# A nanobody against bacterial thioredoxin

Target, bacterial thioredoxin: MGQLTQITDAVFETEISGDTPVLVDFWAEWCGPCRMVAPVLEQIAVEQSGRIRIVKLNVDENQHTPMHFGVTGIPTMILFKDGQMVERIVGFLPKPQLLKRLEPHLPAVEATEAARKTA

Starting nanobody, numbered sequentially along the chain: QVKLEESGGGLVQAGGSLRLSCAASGRTSSIKAMGWFRQTPGKERELVAAISWISGFTHYADSVKGRFTISRDNAKSTVYLQMNSLKPEDTAVYYCAAELRGEPWEYWGPGTQVTVSS

Co-folded model of the target and the binder:
Amino acid sequence: MGQLTQITDAVFETEISGDTPVLVDFWAEWCGPCRMVAPVLEQIAVEQSGRIRIVKLNVDENQHTPMHFGVTGIPTMILFKDGQMVERIVGFLPKPQLLKRLEPHLPAVEATEAARKTA
Amino acid sequence: QVKLEESGGGLVQAGGSLRLSCAASGRTSSIKAMGWFRQTPGKERELVAAISWISGFTHYADSVKGRFTISRDNAKSTVYLQMNSLKPEDTAVYYCAAELRGEPWEYWGPGTQVTVSS
Repeated sequence: MGQLTQITDAVFETEISGDTPVLVDFWAEWCGPCRMVAPVLEQIAVEQSGRIRIVKLNVDENQHTPMHFGVTGIPTMILFKDGQMVERIVGFLPKPQLLKRLEPHLPAVEATEAARKTA
Repeated sequence: QVKLEESGGGLVQAGGSLRLSCAASGRTSSIKAMGWFRQTPGKERELVAAISWISGFTHYADSVKGRFTISRDNAKSTVYLQMNSLKPEDTAVYYCAAELRGEPWEYWGPGTQVTVSS
């Protein structure tokens, strides 16, 4: 439950093309602050299930996508809506501040009612 | 298996610049990342900057963004920290560190003192 899906360059465009906004977390194993971001994102993924998808992309293994979007430093998170970047967050943010950046782009609260039924 | 040696520390006036170097020797082909940490007396070491040996992606602490630049020369197994616009708060012992497979930041240099006078 607490593990976010890891995606690759090969599936990136498919992953961001759905109706639900997708937050992509650009990370690497050597990046301690990236590891601090992960539990915050896991909490948001559970709490906001149905309103947002959250996925991770390892920049050491997948260099094309971050280069295309001008990502050179990590952690960086990019929110995609309808295949378009609508928000870029560089560096660690605490959960409340991160939600404040994301909330304007998420669908209405009805999706949250569905999420509360999960185990 | 990996030995790290820092150089380039010293005394500099506020607003000045220093360039630190860290040369790695031994089994350097296994290095995944290198970085710089700093420590003031009575405080824990803090990560200043890191760079992937694989991809070149970087991380910077908020306190140094825009002033410090980390870079690498894989052929020389060397990482650099260019420190510009130095402040008295940057005064610390600076340690080079390397991450290989397994343990994060397993290897450390002996450290080099950087002192920034006001």

All structures and binding effects described here are computed predictions, and none has been measured.

## Around target D60 and E29

Design 1 makes two mutations in the binder's CDR2, S52I and F57Y. Set against the starting design, our first incumbent, it is predicted to be a far weaker binder. Binder S52 packs against target W30 and hydrogen-bonds to target D60, while binder F57 lies against target V59, P66, V71 and T72. Isoleucine removes a hydrogen-bonding group, and tyrosine adds a hydroxyl to a mostly nonpolar patch. The variant has no reliable pose, and either change could be responsible.

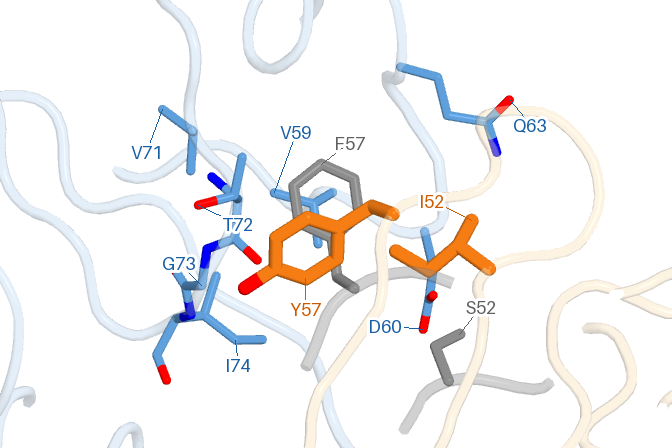
Binder mutations S52I and F57Y near target V59, D60, Q63 and V71 to I74, with old side chains in gray, new ones in orange and target residues in blue. These views use one predicted model apiece and draw its polar contacts as dashes; the discussion ignores those that don't recur across predictions.

Design 2 combines K32G in CDR1 with E99R in CDR3. If these go ahead, the incumbent is expected to be roughly matched as a binder. Glycine gives up the salt bridge from binder K32 to target E29. Binder R99 still packs on target W30 but brings its positive charge near target R35, and binder F57 picks up contact with W30. The salt bridge may be worth little, or the effects may cancel. The incumbent stays.

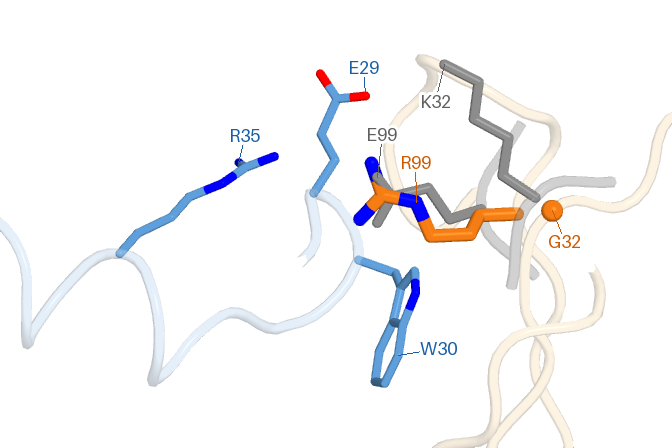
Binder mutations K32G and E99R, with target E29, W30 and R35.

Design 3 is the single mutation S52A. Grafting it onto the incumbent greatly loosens its predicted grip, and no dependable pose remains. Alanine is small enough to fit wherever serine does, so crowding is an unlikely cause. The natural inference is that the binder needs this hydroxyl to hydrogen-bond with target D60, which would also fit the result with isoleucine. Serine is retained.

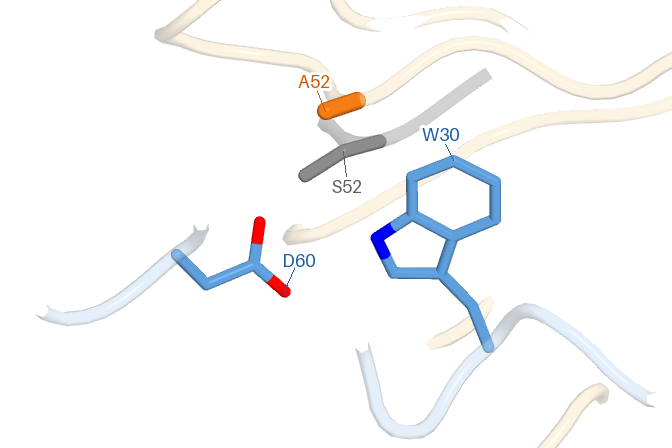
Binder mutation S52A, with target W30 and D60.

## The CDR2 strand and the target loop from V71 to P75

Design 4 pairs H59F in CDR2 with W105Y in CDR3. My read is a probable gain in predicted affinity. Binder H59 touches target P33 and hydrogen-bonds to the backbone of target I74. Phenylalanine gives up that bond but packs against both P33 and P75 of the target, and proline rings make good partners for an aromatic face. Binder W105 only grazes target W30, whereas Y105 hydrogen-bonds to its backbone. Binder F57 also gains contact with W30. The credit cannot be divided, and both mutations enter the new incumbent.

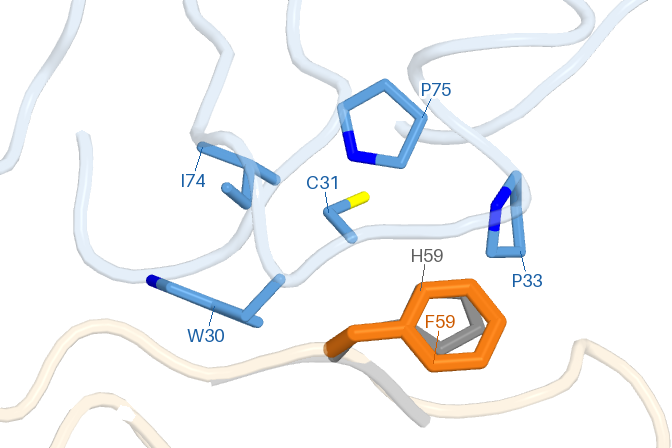
Binder mutation H59F, with target W30, C31, P33, I74 and P75.

Design 5 introduces T58P and the reversion F59H. Against the incumbent, this variant is a much weaker binder in the prediction, and it cannot be placed with confidence. Binder T58 pairs its backbone with that of target T72 and I74, much as neighboring strands do in a sheet. Proline lacks an amide hydrogen and restricts the backbone, so it plausibly breaks this pairing. The reversion also removes the phenylalanine that sits against the target prolines. Neither mutation is kept.

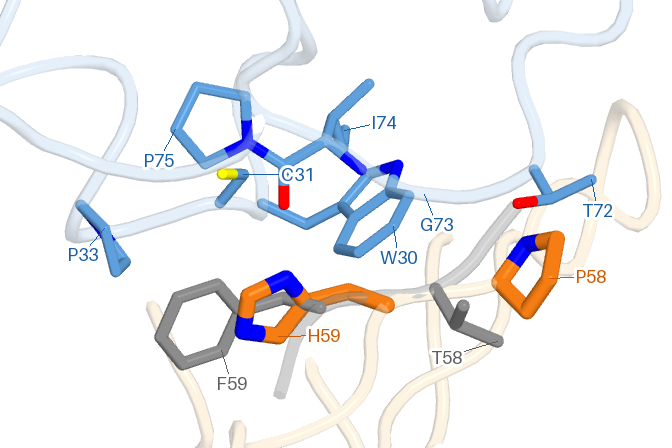
Binder mutations T58P and F59H, with target W30, P33 and T72 to P75.

Design 6 carries F57W and Y105L. With these in place, the incumbent is predicted to remain the better binder by a wide margin. Tryptophan asks for more room where binder F57 already meets target W30, V59, P66, V71 and T72. Leucine cannot supply the side-chain hydrogen bond that binder Y105 makes to the backbone of target W30. Both are plausible costs, but the model finds no trustworthy pose in which to examine them.

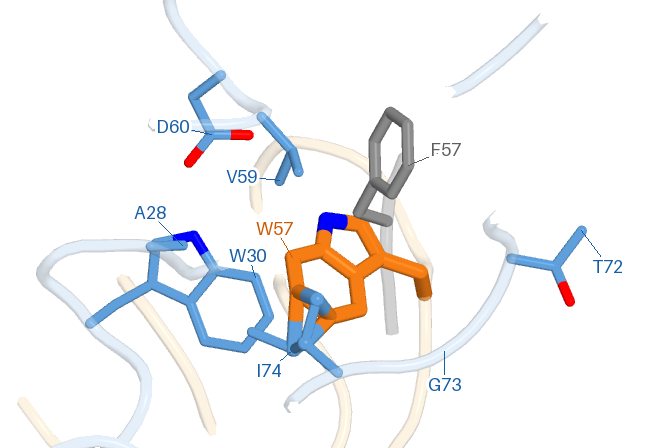
Binder mutation F57W, with target A28, W30, V59, D60 and T72 to I74.

Design 7 is F57V alone. Grafting it onto the incumbent greatly improves the modelled grip on the target. Valine keeps the contacts with target W30, V59 and T72, lets go of P66 and V71, and gains G73 and I74. Its contacts thus move toward the stretch of target backbone that pairs with binder T58. A short, β-branched side chain favors an extended strand and may let the chains sit together more snugly than a ring allows. This design becomes the incumbent.

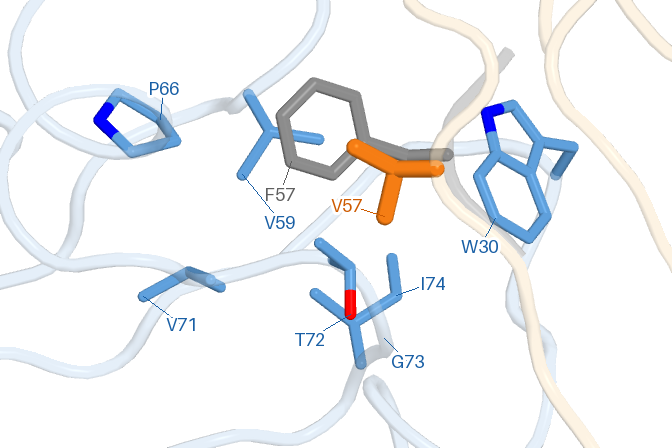
Binder mutation F57V, with target W30, V59, P66 and V71 to I74.

Design 8 combines I54L in CDR2 with the reversion V57F. I read this as a large loss in predicted affinity. Binder F57 returns to target P66 and V71 and gives up G73 and I74. Binder I54 rests against target D60, but its isomer leucine holds no stable contact. Since design 7 isolates the advantage of valine, the reversion could account for the loss, and the cost of I54L remains unknown. The incumbent stands.

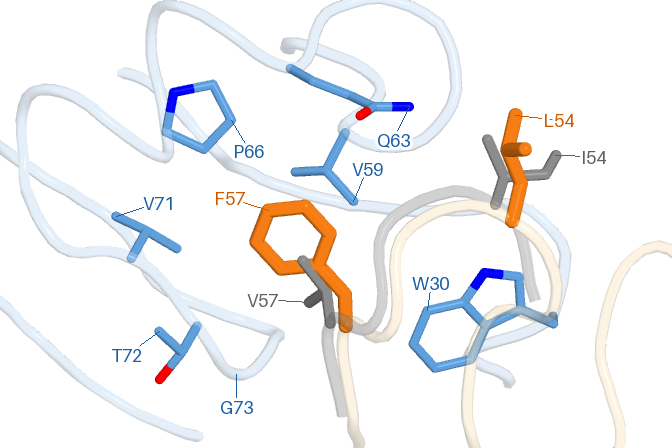
Binder mutations I54L and V57F, with target W30, V59, Q63, P66 and V71 to G73.

## Around target W30

Design 9 is the single mutation E99T. The variant is predicted to bind about as well as the incumbent. Binder E99 packs on target W30 with its negative charge close to target E29. Threonine removes that like-charge pairing and keeps the packing, while framework residue L47 of the binder loses touch with target P33. The repulsion may be mild, as it often is between charges that water can reach. The mutation is not adopted here.

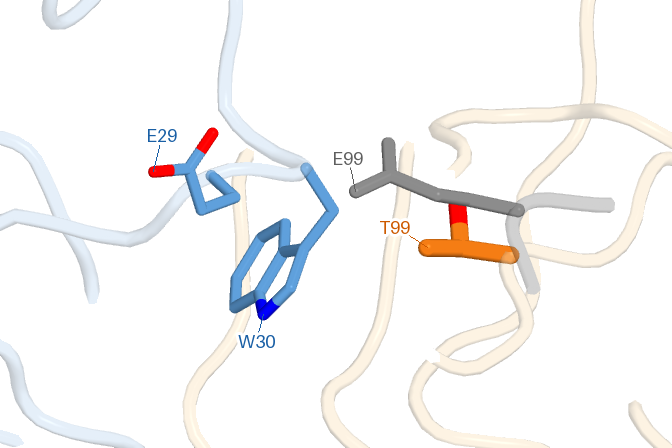
Binder mutation E99T, with target E29 and W30.

Design 10 places G56Y and F59W in CDR2. If they go ahead, the incumbent is expected to be the far better binder. Binder Y56 merely brushes target T72, as glycine does, so its ring adds little. Binder F59 contacts target C31, P33 and P75, but W59 keeps only P33. Binder L47 also leaves P33, and binder Y105 stops packing on target W30. The larger ring may fit the proline patch poorly, though losing a flexible glycine could also strain the loop. Both mutations are dropped.

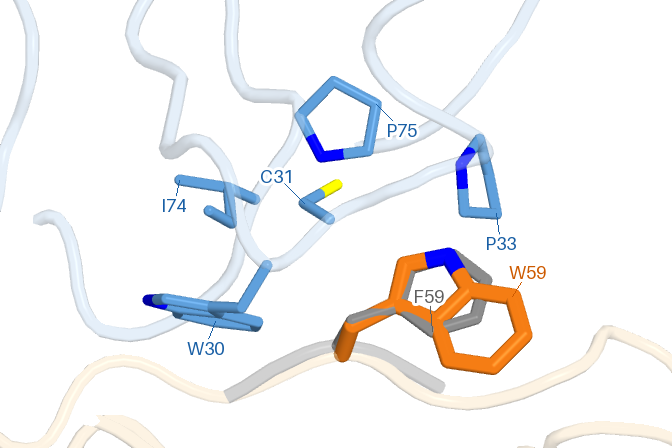
Binder mutation F59W, with target W30, C31, P33, I74 and P75.

Design 11 changes two binder alanines, with A33S in CDR1 and A50L in CDR2. Adding them to the incumbent sharply loosens its predicted hold. Both positions touch target W30 before and after, but CDR3 loses its purchase: binder E99 no longer packs on W30, and binder Y105 loses both its packing and its hydrogen bond there. The new side chains may change how the target's indole ring is seated, at the expense of its other partners. The pair does not reveal which one matters more, and neither is kept.

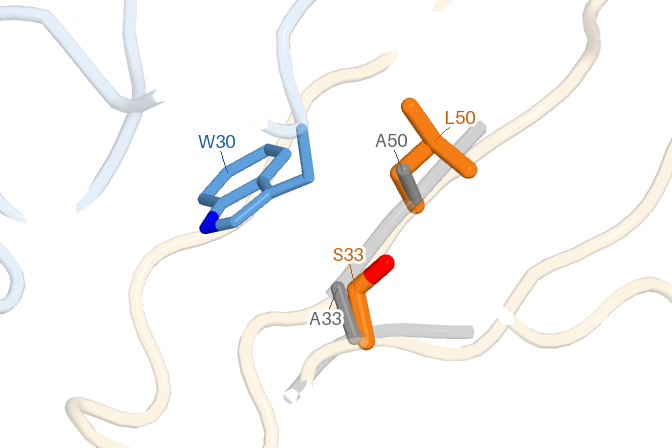
Binder mutations A33S and A50L, with target W30.

Design 12 pairs V57H with G102R in CDR3. My read is a probable loss in computed affinity. Binder H57 makes contacts like those of phenylalanine, reaching target P66 and V71 rather than G73 and I74, and adds a hydrogen bond to the V71 backbone. Binder G102 is only just in touch with target E29, and R102 finds no lasting partner despite its opposite charge. The result fits a preference for valine over rings at position 57, though the arginine may contribute. The incumbent stays.

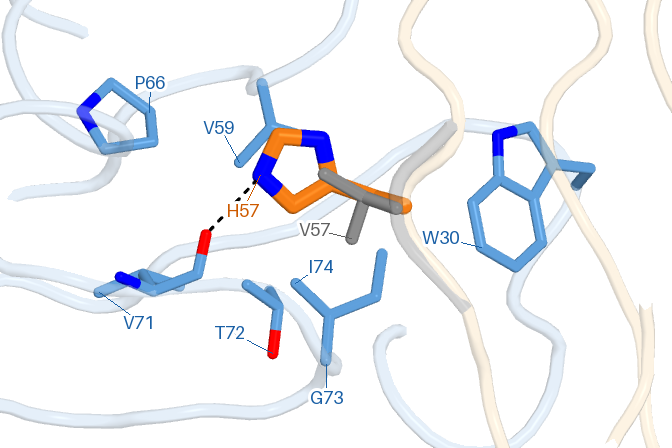
Binder mutation V57H, with target W30, V59, P66 and V71 to I74.

Design 13 carries T58I and Y105P. Set against the incumbent, it is a weaker binder in the model. Binder I58 preserves the backbone pairing with target T72 and I74, as another β-branched residue might. Binder P105 loses the hydrogen bond and packing that tyrosine offers target W30. Binder V57 also loses target W30 and T72, while the salt bridge from binder K32 to target E29 reappears. Losing the tyrosine is a likely cost, but it is not isolated, and neither mutation goes forward.

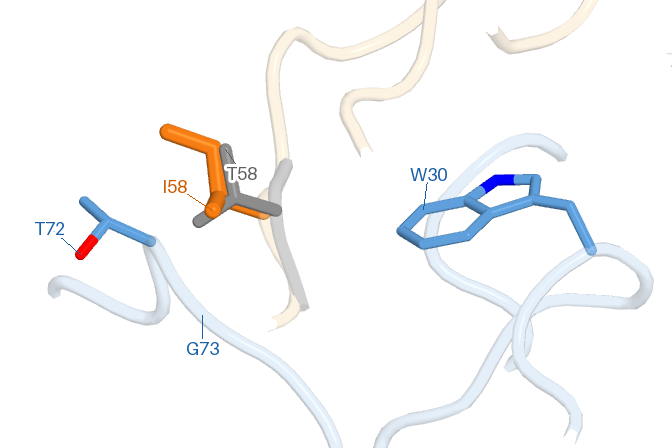
Binder mutation T58I, with target W30, T72 and G73.

Design 14 combines A50I with E99T. With both installed, the incumbent is predicted to be outperformed. Binder I50 packs on target W30 with more nonpolar surface than alanine offers. Binder T99 sheds the like charge near target E29 and now only skims W30. In CDR3, binder E103 gains packing and a hydrogen bond to the backbone of target G32, while Y105 loses its packing on W30 but keeps its hydrogen bond. E99T alone makes little difference in design 9, which points to A50I or to the combination. Both enter the new incumbent.

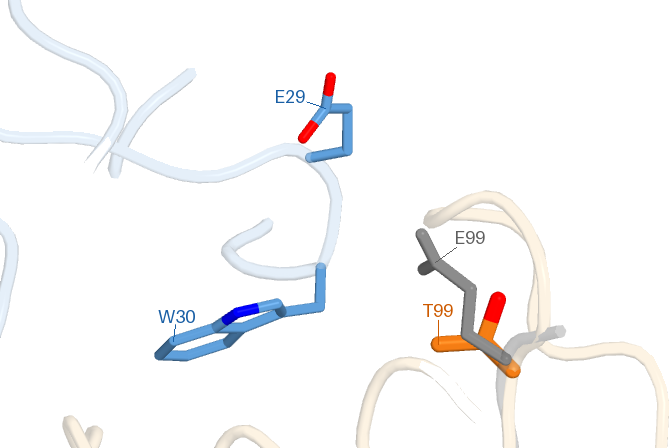
Binder mutation E99T, with target E29 and W30.

## From target P33 across to D60

Design 15 brings together F59W and Y105P. Grafting them onto the incumbent greatly weakens its predicted grip. As in design 10, binder W59 holds target P33 but loses P75, and binder L47 comes away from P33. Binder P105 again gives up the hydrogen bond to the backbone of target W30. The repeated contact losses suggest that both replacements suit their sites poorly, although neither is tested alone. The incumbent is unchanged.

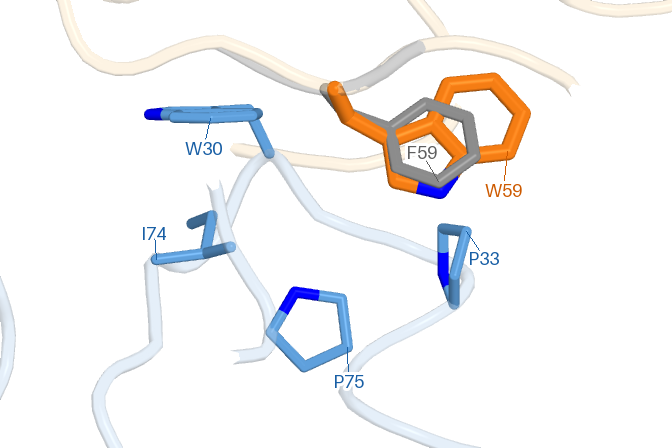
Binder mutation F59W, with target W30, P33, I74 and P75.

Design 16 makes S55D and V57I in CDR2. My read is a steep fall in predicted affinity, with no credible pose. Binder S55 hydrogen-bonds to target D60 and touches Q63, so aspartate would replace a donor with a negative charge facing another negative charge. Isoleucine adds a carbon where binder V57 meets target W30, V59 and T72 to I74. Repulsion is the more obvious suspect, but crowding cannot be excluded. Neither mutation is kept.

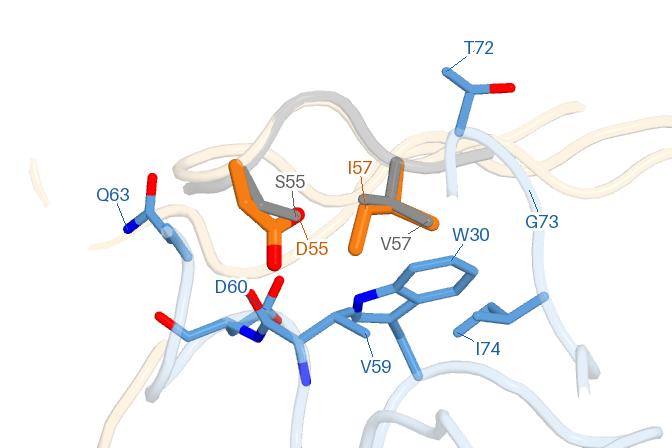
Binder mutations S55D and V57I laid onto the incumbent's pose, with target W30, V59, D60, Q63 and T72 to I74.

Design 17 pairs S52T with F59Y. The variant is predicted to bind far more weakly than the incumbent, and its pose shifts. Binder T52 touches target V59 instead of W30 and D60, and binder I54 and S55 lose D60 too. Binder Y59 contacts target C31, P33 and I74 but leaves P75. Binder L47 moves from target P33 to W30, and binder K32 finds target D60 and a salt bridge with E61, evidently without making up the loss. Threonine still has a hydroxyl, so position 52 may need serine's small size as well, though the tyrosine could also drive the shift. The incumbent stays.

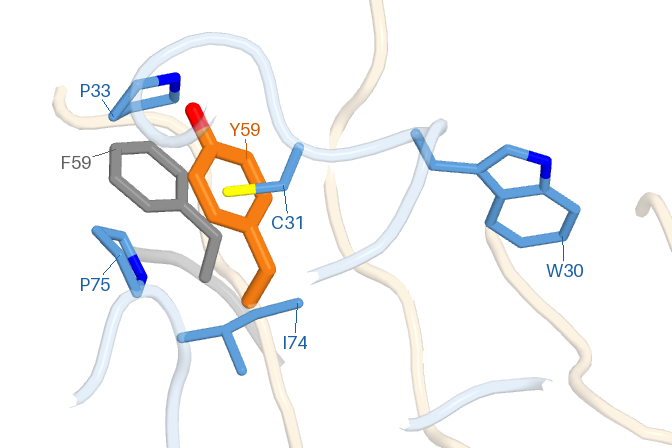
Binder mutation F59Y, with target W30, C31, P33, I74 and P75.

Design 18 carries I50Y and Y105F. If these go ahead, the incumbent is expected to be much the better binder. Tyrosine puts a large ring where binder I50 already packs on target W30, and phenylalanine removes the hydroxyl with which binder Y105 can reach the W30 backbone. No convincing pose emerges, so crowding and the missing hydrogen bond both remain possible explanations. Neither mutation is adopted.

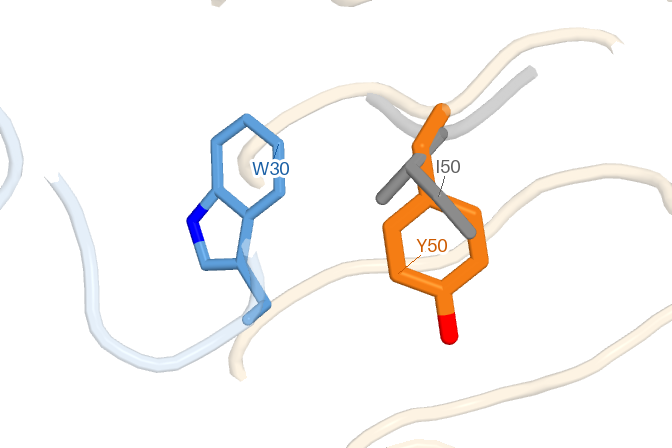
Binder mutation I50Y, with target W30.

## What the target wants from a binder

The best design overall is design 14, carrying A50I, F57V, H59F, E99T and W105Y. It has a confidently modelled interface and is predicted to bind far better than the start.

Final nanobody: QVKLEESGGGLVQAGGSLRLSCAASGRTSSIKAMGWFRQTPGKERELVAIISWISGVTFYADSVKGRFTISRDNAKSTVYLQMNSLKPEDTAVYYCAATLRGEPYEYWGPGTQVTVSS

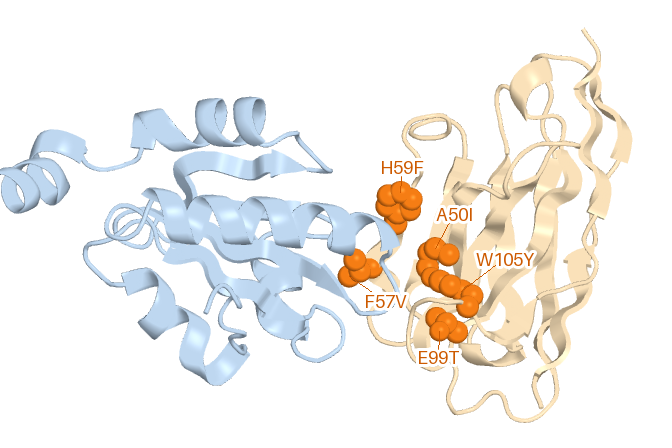
The final complex, with the target in pale blue, the binder in pale orange and side chains that differ from the start as orange spheres.

The predictions favor a binder that surrounds target W30 with compact side chains: A33, I50, S52 and V57. Binder Y105 and E103 add hydrogen bonds to the target backbone at W30 and G32. Designs with leucine or tyrosine at binder position 50, or with Y105 replaced, fare worse, although each also carries another mutation.

At target D60, the predictions favor small hydroxyl donors, binder S52 and S55, with I54 packed alongside. The evidence is firmest for S52, and an acidic residue at 55 looks best avoided. Along target T72 to I74, they favor valine over a ring at binder position 57, and a residue at 58 that can pair through its backbone, which argues against proline. Against target P33 and P75, they favor phenylalanine at binder position 59, with L47 beside it on P33. Designs with histidine, tyrosine or tryptophan at 59 rank lower, again alongside other changes.

Changes of charge at binder positions 32 and 99 show little predicted effect. The computed preference is for close fit, backbone pairing and well-placed hydroxyls, with little sign that a side chain bulkier than these helps.